The target is a 4'-phosphopantetheinyl transferase domain-containing protein from an Erysipelotrichaceae bacterium.

Target sequence: MHIYVLFKKHGSWSNGSSKTMIKELCDLIAFKDELAFDQGKPVFINSNYFLSVSHSTNLMVIAIADQEIGIDIEKDRIIDKDVIERLNLDLNNPLEDWCKREATIKLYNDAKYLYTPAPSETLYTDENIFDGYTCMVASRTKIEHSKIFHLDEQAL

Starting minibinder: MFTEEELNKFLKELTKAVKKAKNPGERKAVLDEFEDRLEEMGKPEYISSLREQYIDVIFDLEEN

Computed backbone of the complex, before any changes:
Amino acid sequence: MHIYVLFKKHGSWSNGSSKTMIKELCDLIAFKDELAFDQGKPVFINSNYFLSVSHSTNLMVIAIADQEIGIDIEKDRIIDKDVIERLNLDLNNPLEDWCKREATIKLYNDAKYLYTPAPSETLYTDENIFDGYTCMVASRTKIEHSKIFHLDEQAL
Amino acid sequence: MFTEEELNKFLKELTKAVKKAKNPGERKAVLDEFEDRLEEMGKPEYISSLREQYIDVIFDLEEN
Repeated sequence: MHIYVLFKKHGSWSNGSSKTMIKELCDLIAFKDELAFDQGKPVFINSNYFLSVSHSTNLMVIAIADQEIGIDIEKDRIIDKDVIERLNLDLNNPLEDWCKREATIKLYNDAKYLYTPAPSETLYTDENIFDGYTCMVASRTKIEHSKIFHLDEQAL
Repeated sequence: MFTEEELNKFLKELTKAVKKAKNPGERKAVLDEFEDRLEEMGKPEYISSLREQYIDVIFDLEEN
């Protein structure tokens, strides 16, 4: 799995930025598969590779893998007690559990996993992308190797 | 600080955007954008209110 980390020097990534950045990344790395958007979800047409995208504040992460994945990145913040109780989040690691649930939602394309246990085959990889952020990747099979590439906003 | 009216307007904008989104990943991306806007405005104390509203909207959508 390759994870591309895009750091925005000033401001935050906007909701519309991911489509543009995925296209520019694919050009930069000369990626051989065609990008499409299925109900707004970015996909590769030939399905040899799979992608997931997430952003929080200054960071965007674009993951490309040889299996379906869901990625979620969150700036480290305290999650309020009311949210923890509402969703029954892990009291010891509430932000990590939130991040796992959002990654699971992306893997299965199903919002019920915000409040319903993930399928038992679901595996999580904790990616140490950047200090001050939590990043989780959800997959159905073990991710053997992750390579992390830090890109400057100017590189694209 | 938000006034009550300003907060209610902001949460209404979130609700509309989450309901308009095409897939679950896009709905999360809407939440991320609104949280980032609060951070940029210097109002991170309202992030819990956004998350509560997002959860309400997801429950409403999944009940239908």

Every structure and outcome here is a computer prediction, with nothing measured in a lab.

Q: What happens when the binder's Glu39 is mutated to Lys?

A: Predicted binding is greatly reduced. Glu39, in the second helix, forms salt bridges with the target's Lys75 and Arg77. The mutant cannot be placed reliably, probably because those positive residues repel lysine.

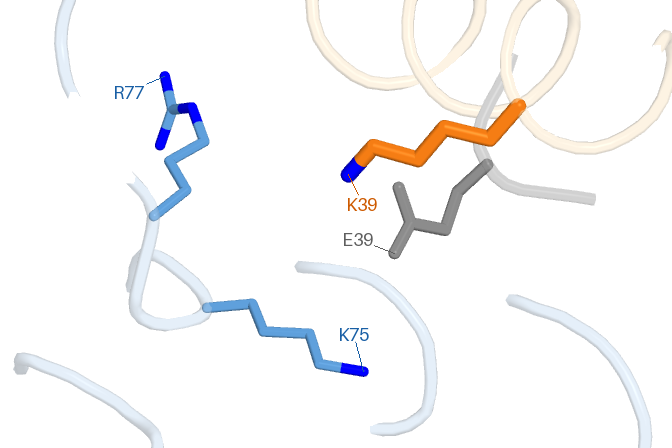
Glu39 to Lys near target Lys75 and Arg77, with the old side chain gray, the new orange and target residues blue. Dashes in these pictures mark polar contacts in a single prediction; some don't hold up in repeat predictions, and the text doesn't count them.

Q: What about Asn23 to Thr with Glu40 to Phe?

A: Predicted binding is sharply reduced, leaving no dependable pose. Asn23, in a loop, hydrogen-bonds to the backbone of target Gln39, and Glu40, in the second helix, to target Ser12. Phenylalanine's ring cannot replace such a bond, but either mutation could be responsible.

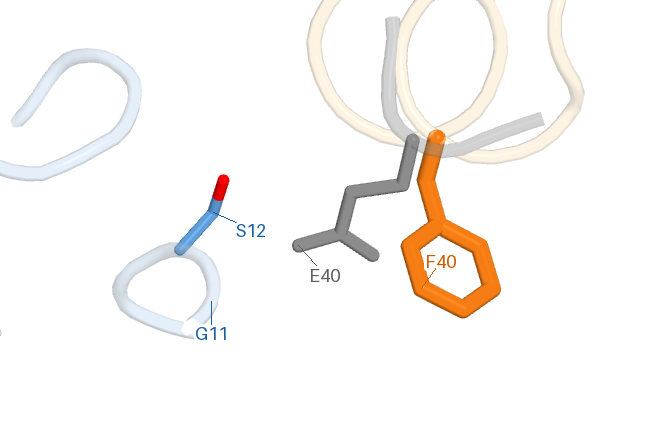
Glu40 to Phe, overlaid on the earlier pose, with target Gly11 and Ser12.

Q: How does Lys28 to Glu fare?

A: It reduces predicted binding. From the second helix, Lys28 forms salt bridges with the target's Asp72 and Glu74 and rests against Trp98 and Glu102. Glutamate pairs with target Lys106 instead, but repulsion from the three acids likely outweighs that gain.

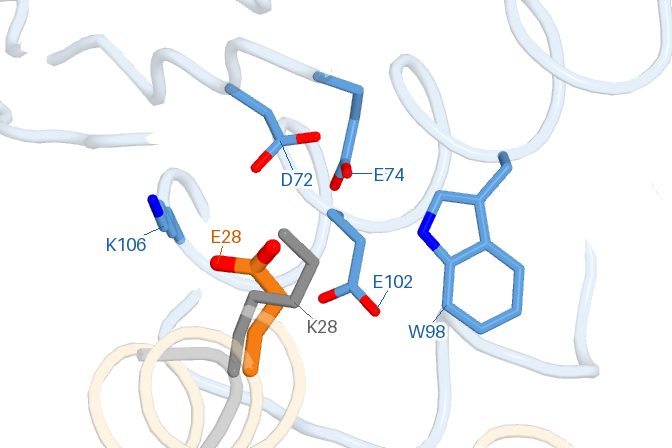
Lys28 to Glu with target Asp72, Glu74, Trp98, Glu102 and Lys106.

Q: What does Asp56 to Pro do?

A: Predicted binding is greatly reduced, and the complex becomes uncertain. Asp56, in the third helix, forms a salt bridge with target Arg86. Proline removes the charge and, lacking a backbone NH, may also disrupt the helix.

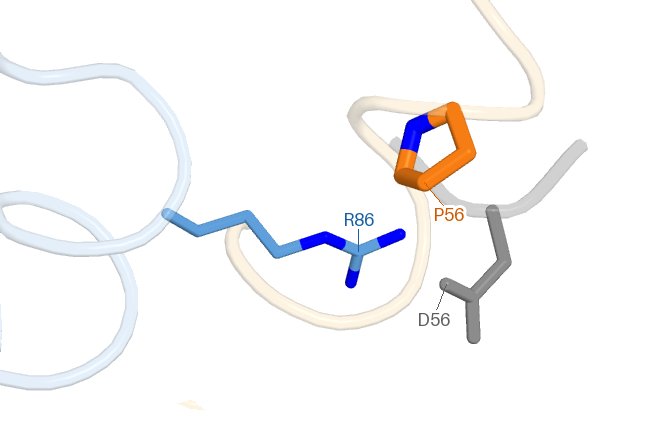
Asp56 to Pro, overlaid on the earlier pose, with target Arg86.

Q: What follows from Glu35 to Arg plus Tyr54 to Val?

A: The pair severely reduces predicted binding, and no reliable pose emerges. Glu35, in the second helix, sits near the target's Glu74 and pairs with Arg77, which could repel arginine. Tyr54, in the third, touches target Trp98 and Leu114 and hydrogen-bonds to Glu102, whereas valine is short and has no hydroxyl. Their effects cannot be separated.

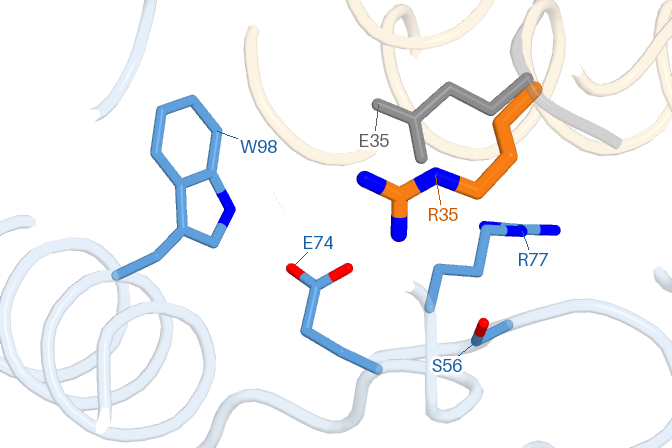
Glu35 to Arg, overlaid on the earlier pose, with target Ser56, Glu74, Arg77 and Trp98.

Q: How about Lys28 to Pro with Val30 to Ser?

A: Predicted binding is much reduced, with the binder's placement unresolved. Proline cannot make lysine's salt bridges and may distort the second helix. Val30 only grazes target Asn15, though serine could also weaken that helix.

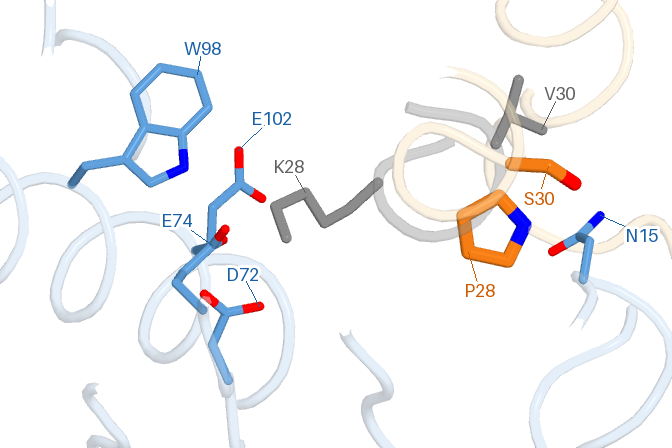
Lys28 to Pro and Val30 to Ser, overlaid on the earlier pose, with target Asn15, Asp72, Glu74, Trp98 and Glu102.

Q: And Ala29 to Ser with Glu62 to Pro?

A: These greatly reduce predicted binding and leave the pose in doubt. Ala29, in the second helix, brushes the target's Asn15 and His55. Glu62, late in the third, lies against target Ala111 and Tyr115, near Asp110. Both replacements suit helices less well, so either might contribute.

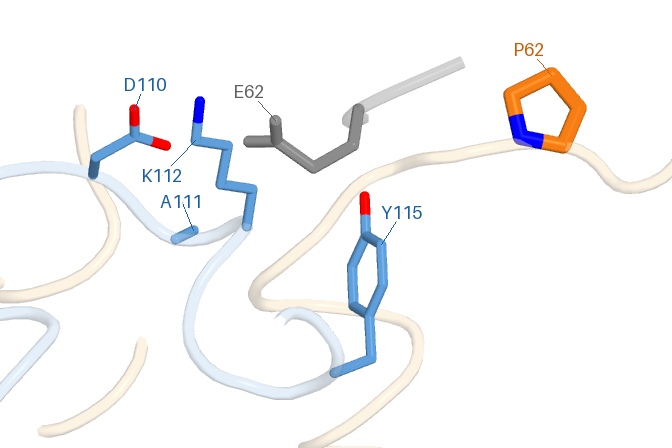
Glu62 to Pro, overlaid on the earlier pose, with target Asp110, Ala111, Lys112 and Tyr115.

Q: What comes of Val30 to Glu with Glu39 to Gln?

A: Predicted binding is essentially unchanged, and the starting design remains the running best. Position 30 still only skims target Asn15. The binder's Gln39 trades two salt bridges for a hydrogen bond to target Arg77, suggesting that a neutral polar residue is tolerated where a positive one is not.

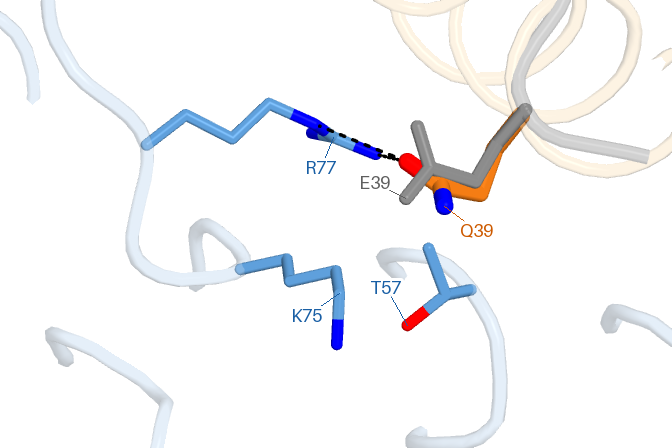
Glu39 to Gln with target Thr57, Lys75 and Arg77.

Q: What is the effect of Glu62 to Trp?

A: Predicted binding is reduced. Tryptophan removes a negative charge near the target's Asp110 and lies against Asp110, Lys112 and Tyr115. Target Ala111 loses contact with binder positions 24 and 62 but gains Ile58, so the bulky ring may shift the fit unfavorably.

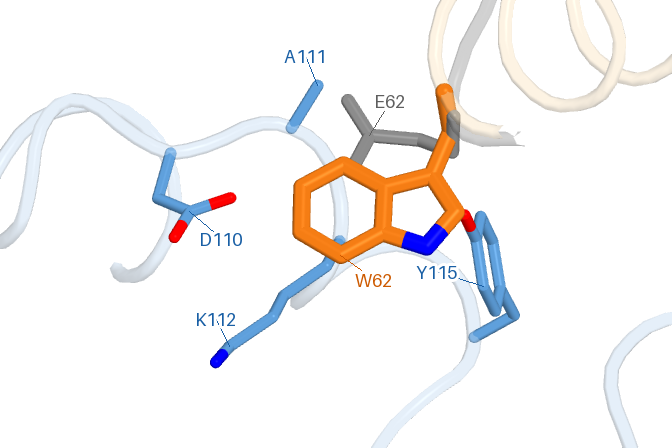
Glu62 to Trp with target Asp110, Ala111, Lys112 and Tyr115.

Q: How do Lys28 to Gln and Val30 to Thr fare together?

A: They reduce predicted binding. Gln28 hydrogen-bonds to the target's Glu102 but gives up both salt bridges, and Thr30 makes no lasting contact. The binder's Tyr54 also loses its Trp98 contact and its hydrogen bond to Glu102, which may add to the cost.

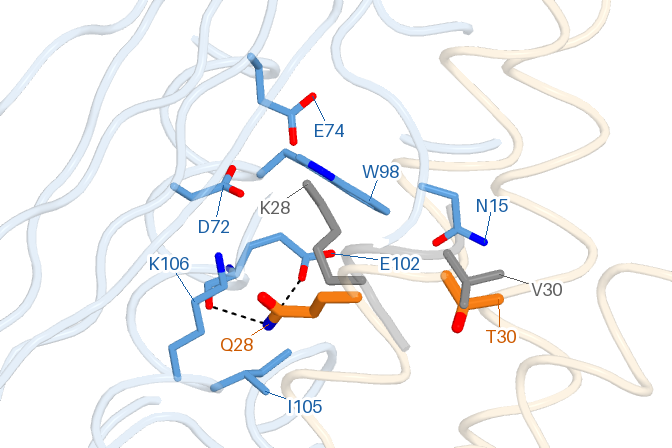
Lys28 to Gln and Val30 to Thr with target Asn15, Asp72, Glu74, Trp98, Glu102, Ile105 and Lys106.

Q: What about Leu31 to Val with Phe59 to Leu?

A: This pair leaves predicted binding reduced. In the second helix, Leu31 touches target Trp98, a contact the shorter valine loses. In the third, Phe59 lies against target Arg86 and Tyr115, while leucine keeps only Tyr115. Either loss could matter.

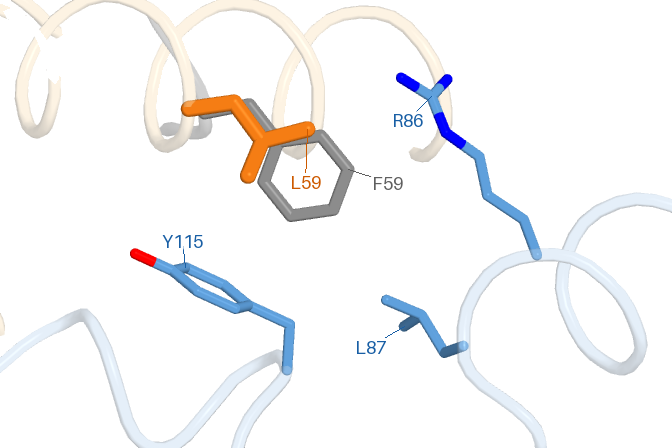
Phe59 to Leu with target Arg86, Leu87 and Tyr115.

Q: What does Phe59 to Tyr do?

A: Predicted binding stays about the same, so the mutation is not kept. Tyrosine preserves the ring's contacts with target Arg86 and Tyr115, and its hydroxyl adds no evident bond.

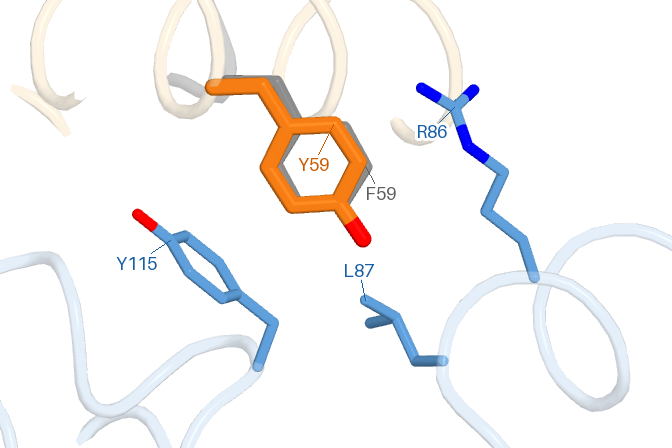
Phe59 to Tyr with target Arg86, Leu87 and Tyr115.

Q: What happens with Lys28 to Gln and Leu31 to Tyr?

A: Predicted binding is practically unchanged, and neither is carried forward. Gln28 again swaps its salt bridges for hydrogen bonds to target Glu102, while Tyr31 loses Trp98. The contacts do not fully explain the tolerance, although this time the binder's Tyr54 keeps its partners.

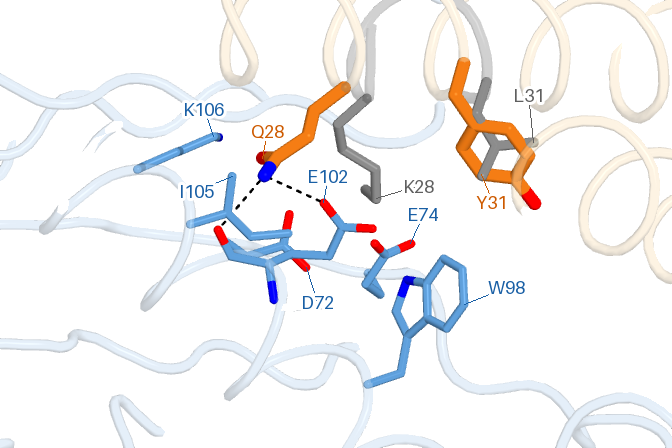
Lys28 to Gln and Leu31 to Tyr with target Asp72, Glu74, Trp98, Glu102, Ile105 and Lys106.

Q: How does Phe59 to Glu fare?

A: Predicted binding is improved, making this the running best. Glutamate still touches the target's Tyr115 and turns the contact with Arg86 into a salt bridge. That charge pairing, unavailable to phenylalanine, tyrosine or leucine, plausibly explains the gain.

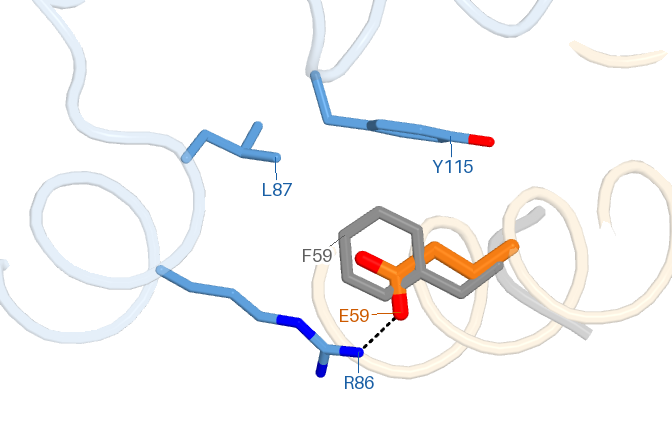
Phe59 to Glu with target Arg86, Leu87 and Tyr115.

Q: With Glu59 in place, what does Asn23 to Ser do?

A: It greatly reduces predicted binding, yielding no trustworthy pose. The shorter serine may miss asparagine's hydrogen bond to the backbone of target Gln39. The running best keeps Asn23.

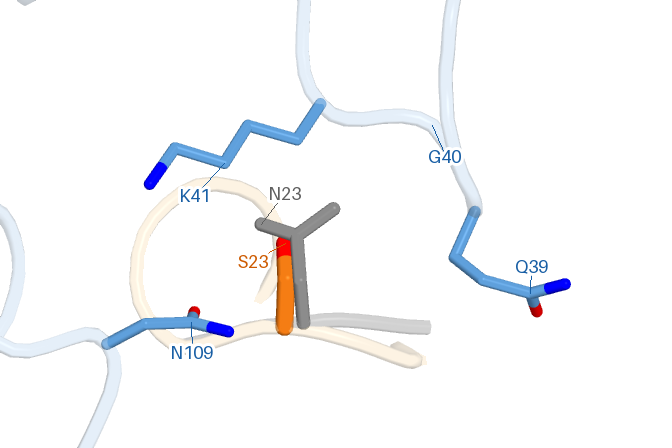
Asn23 to Ser, overlaid on the earlier pose, with target Gln39, Gly40, Lys41 and Asn109.

Q: What about Asn23 to Ser together with Glu52 to Met?

A: Predicted binding is improved, and both mutations join the running best. Ser23 only brushes the target. Glu52, in the third helix, hydrogen-bonds with target Arg86 through a backbone group but sits near the like-charged Asp82. Neutral methionine nestles against the target's Asp82, Val83 and Arg86. Only Met52 distinguishes this round from the previous one, so its packing and relief of repulsion likely outweigh the lost hydrogen bond at position 23.

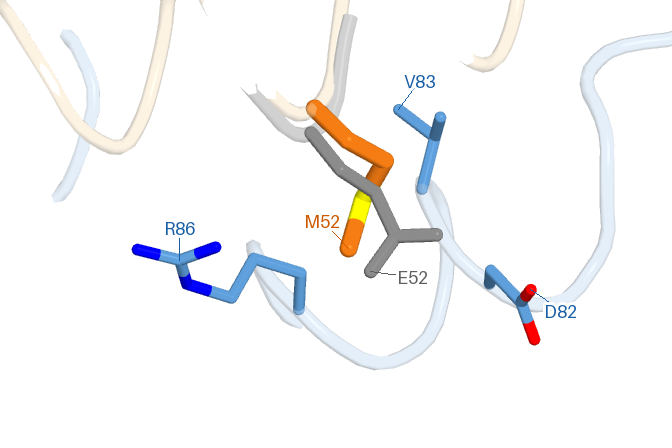
Glu52 to Met with target Asp82, Val83 and Arg86.

The best design overall carries Asn23 to Ser, Glu52 to Met and Phe59 to Glu, with a confidently modelled interface and improved predicted binding over the start.

Final sequence: MFTEEELNKFLKELTKAVKKAKSPGERKAVLDEFEDRLEEMGKPEYISSLRMQYIDVIEDLEEN

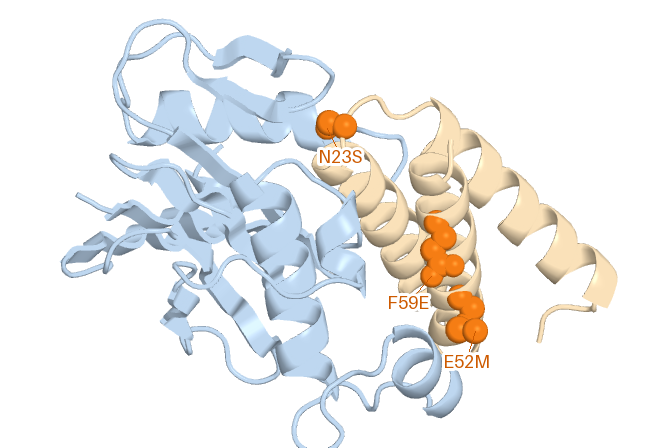
The final complex, with the target pale blue, the binder pale orange and side chains changed from the start as orange spheres.

Against this target, the predictions favor a binder whose second and third helices match the local charges. That means acids at binder positions 56 and 59 for target Arg86, lysine at 28 for Asp72 and Glu74, and glutamate at 39 for Lys75 and Arg77. Glutamine can serve at 28 or 39 in some combinations. Position 52 suits a neutral, flexible hydrophobic side chain beside target Asp82 and Val83. The binder's Leu31 and Tyr54 cover target Trp98, though neither is mutated alone.

The predictions disfavor charge reversals at binder positions 28 and 39, tryptophan at 62, and every variant with a proline introduced into these helices. Asn23 is safer kept unless another change, such as Met52, compensates.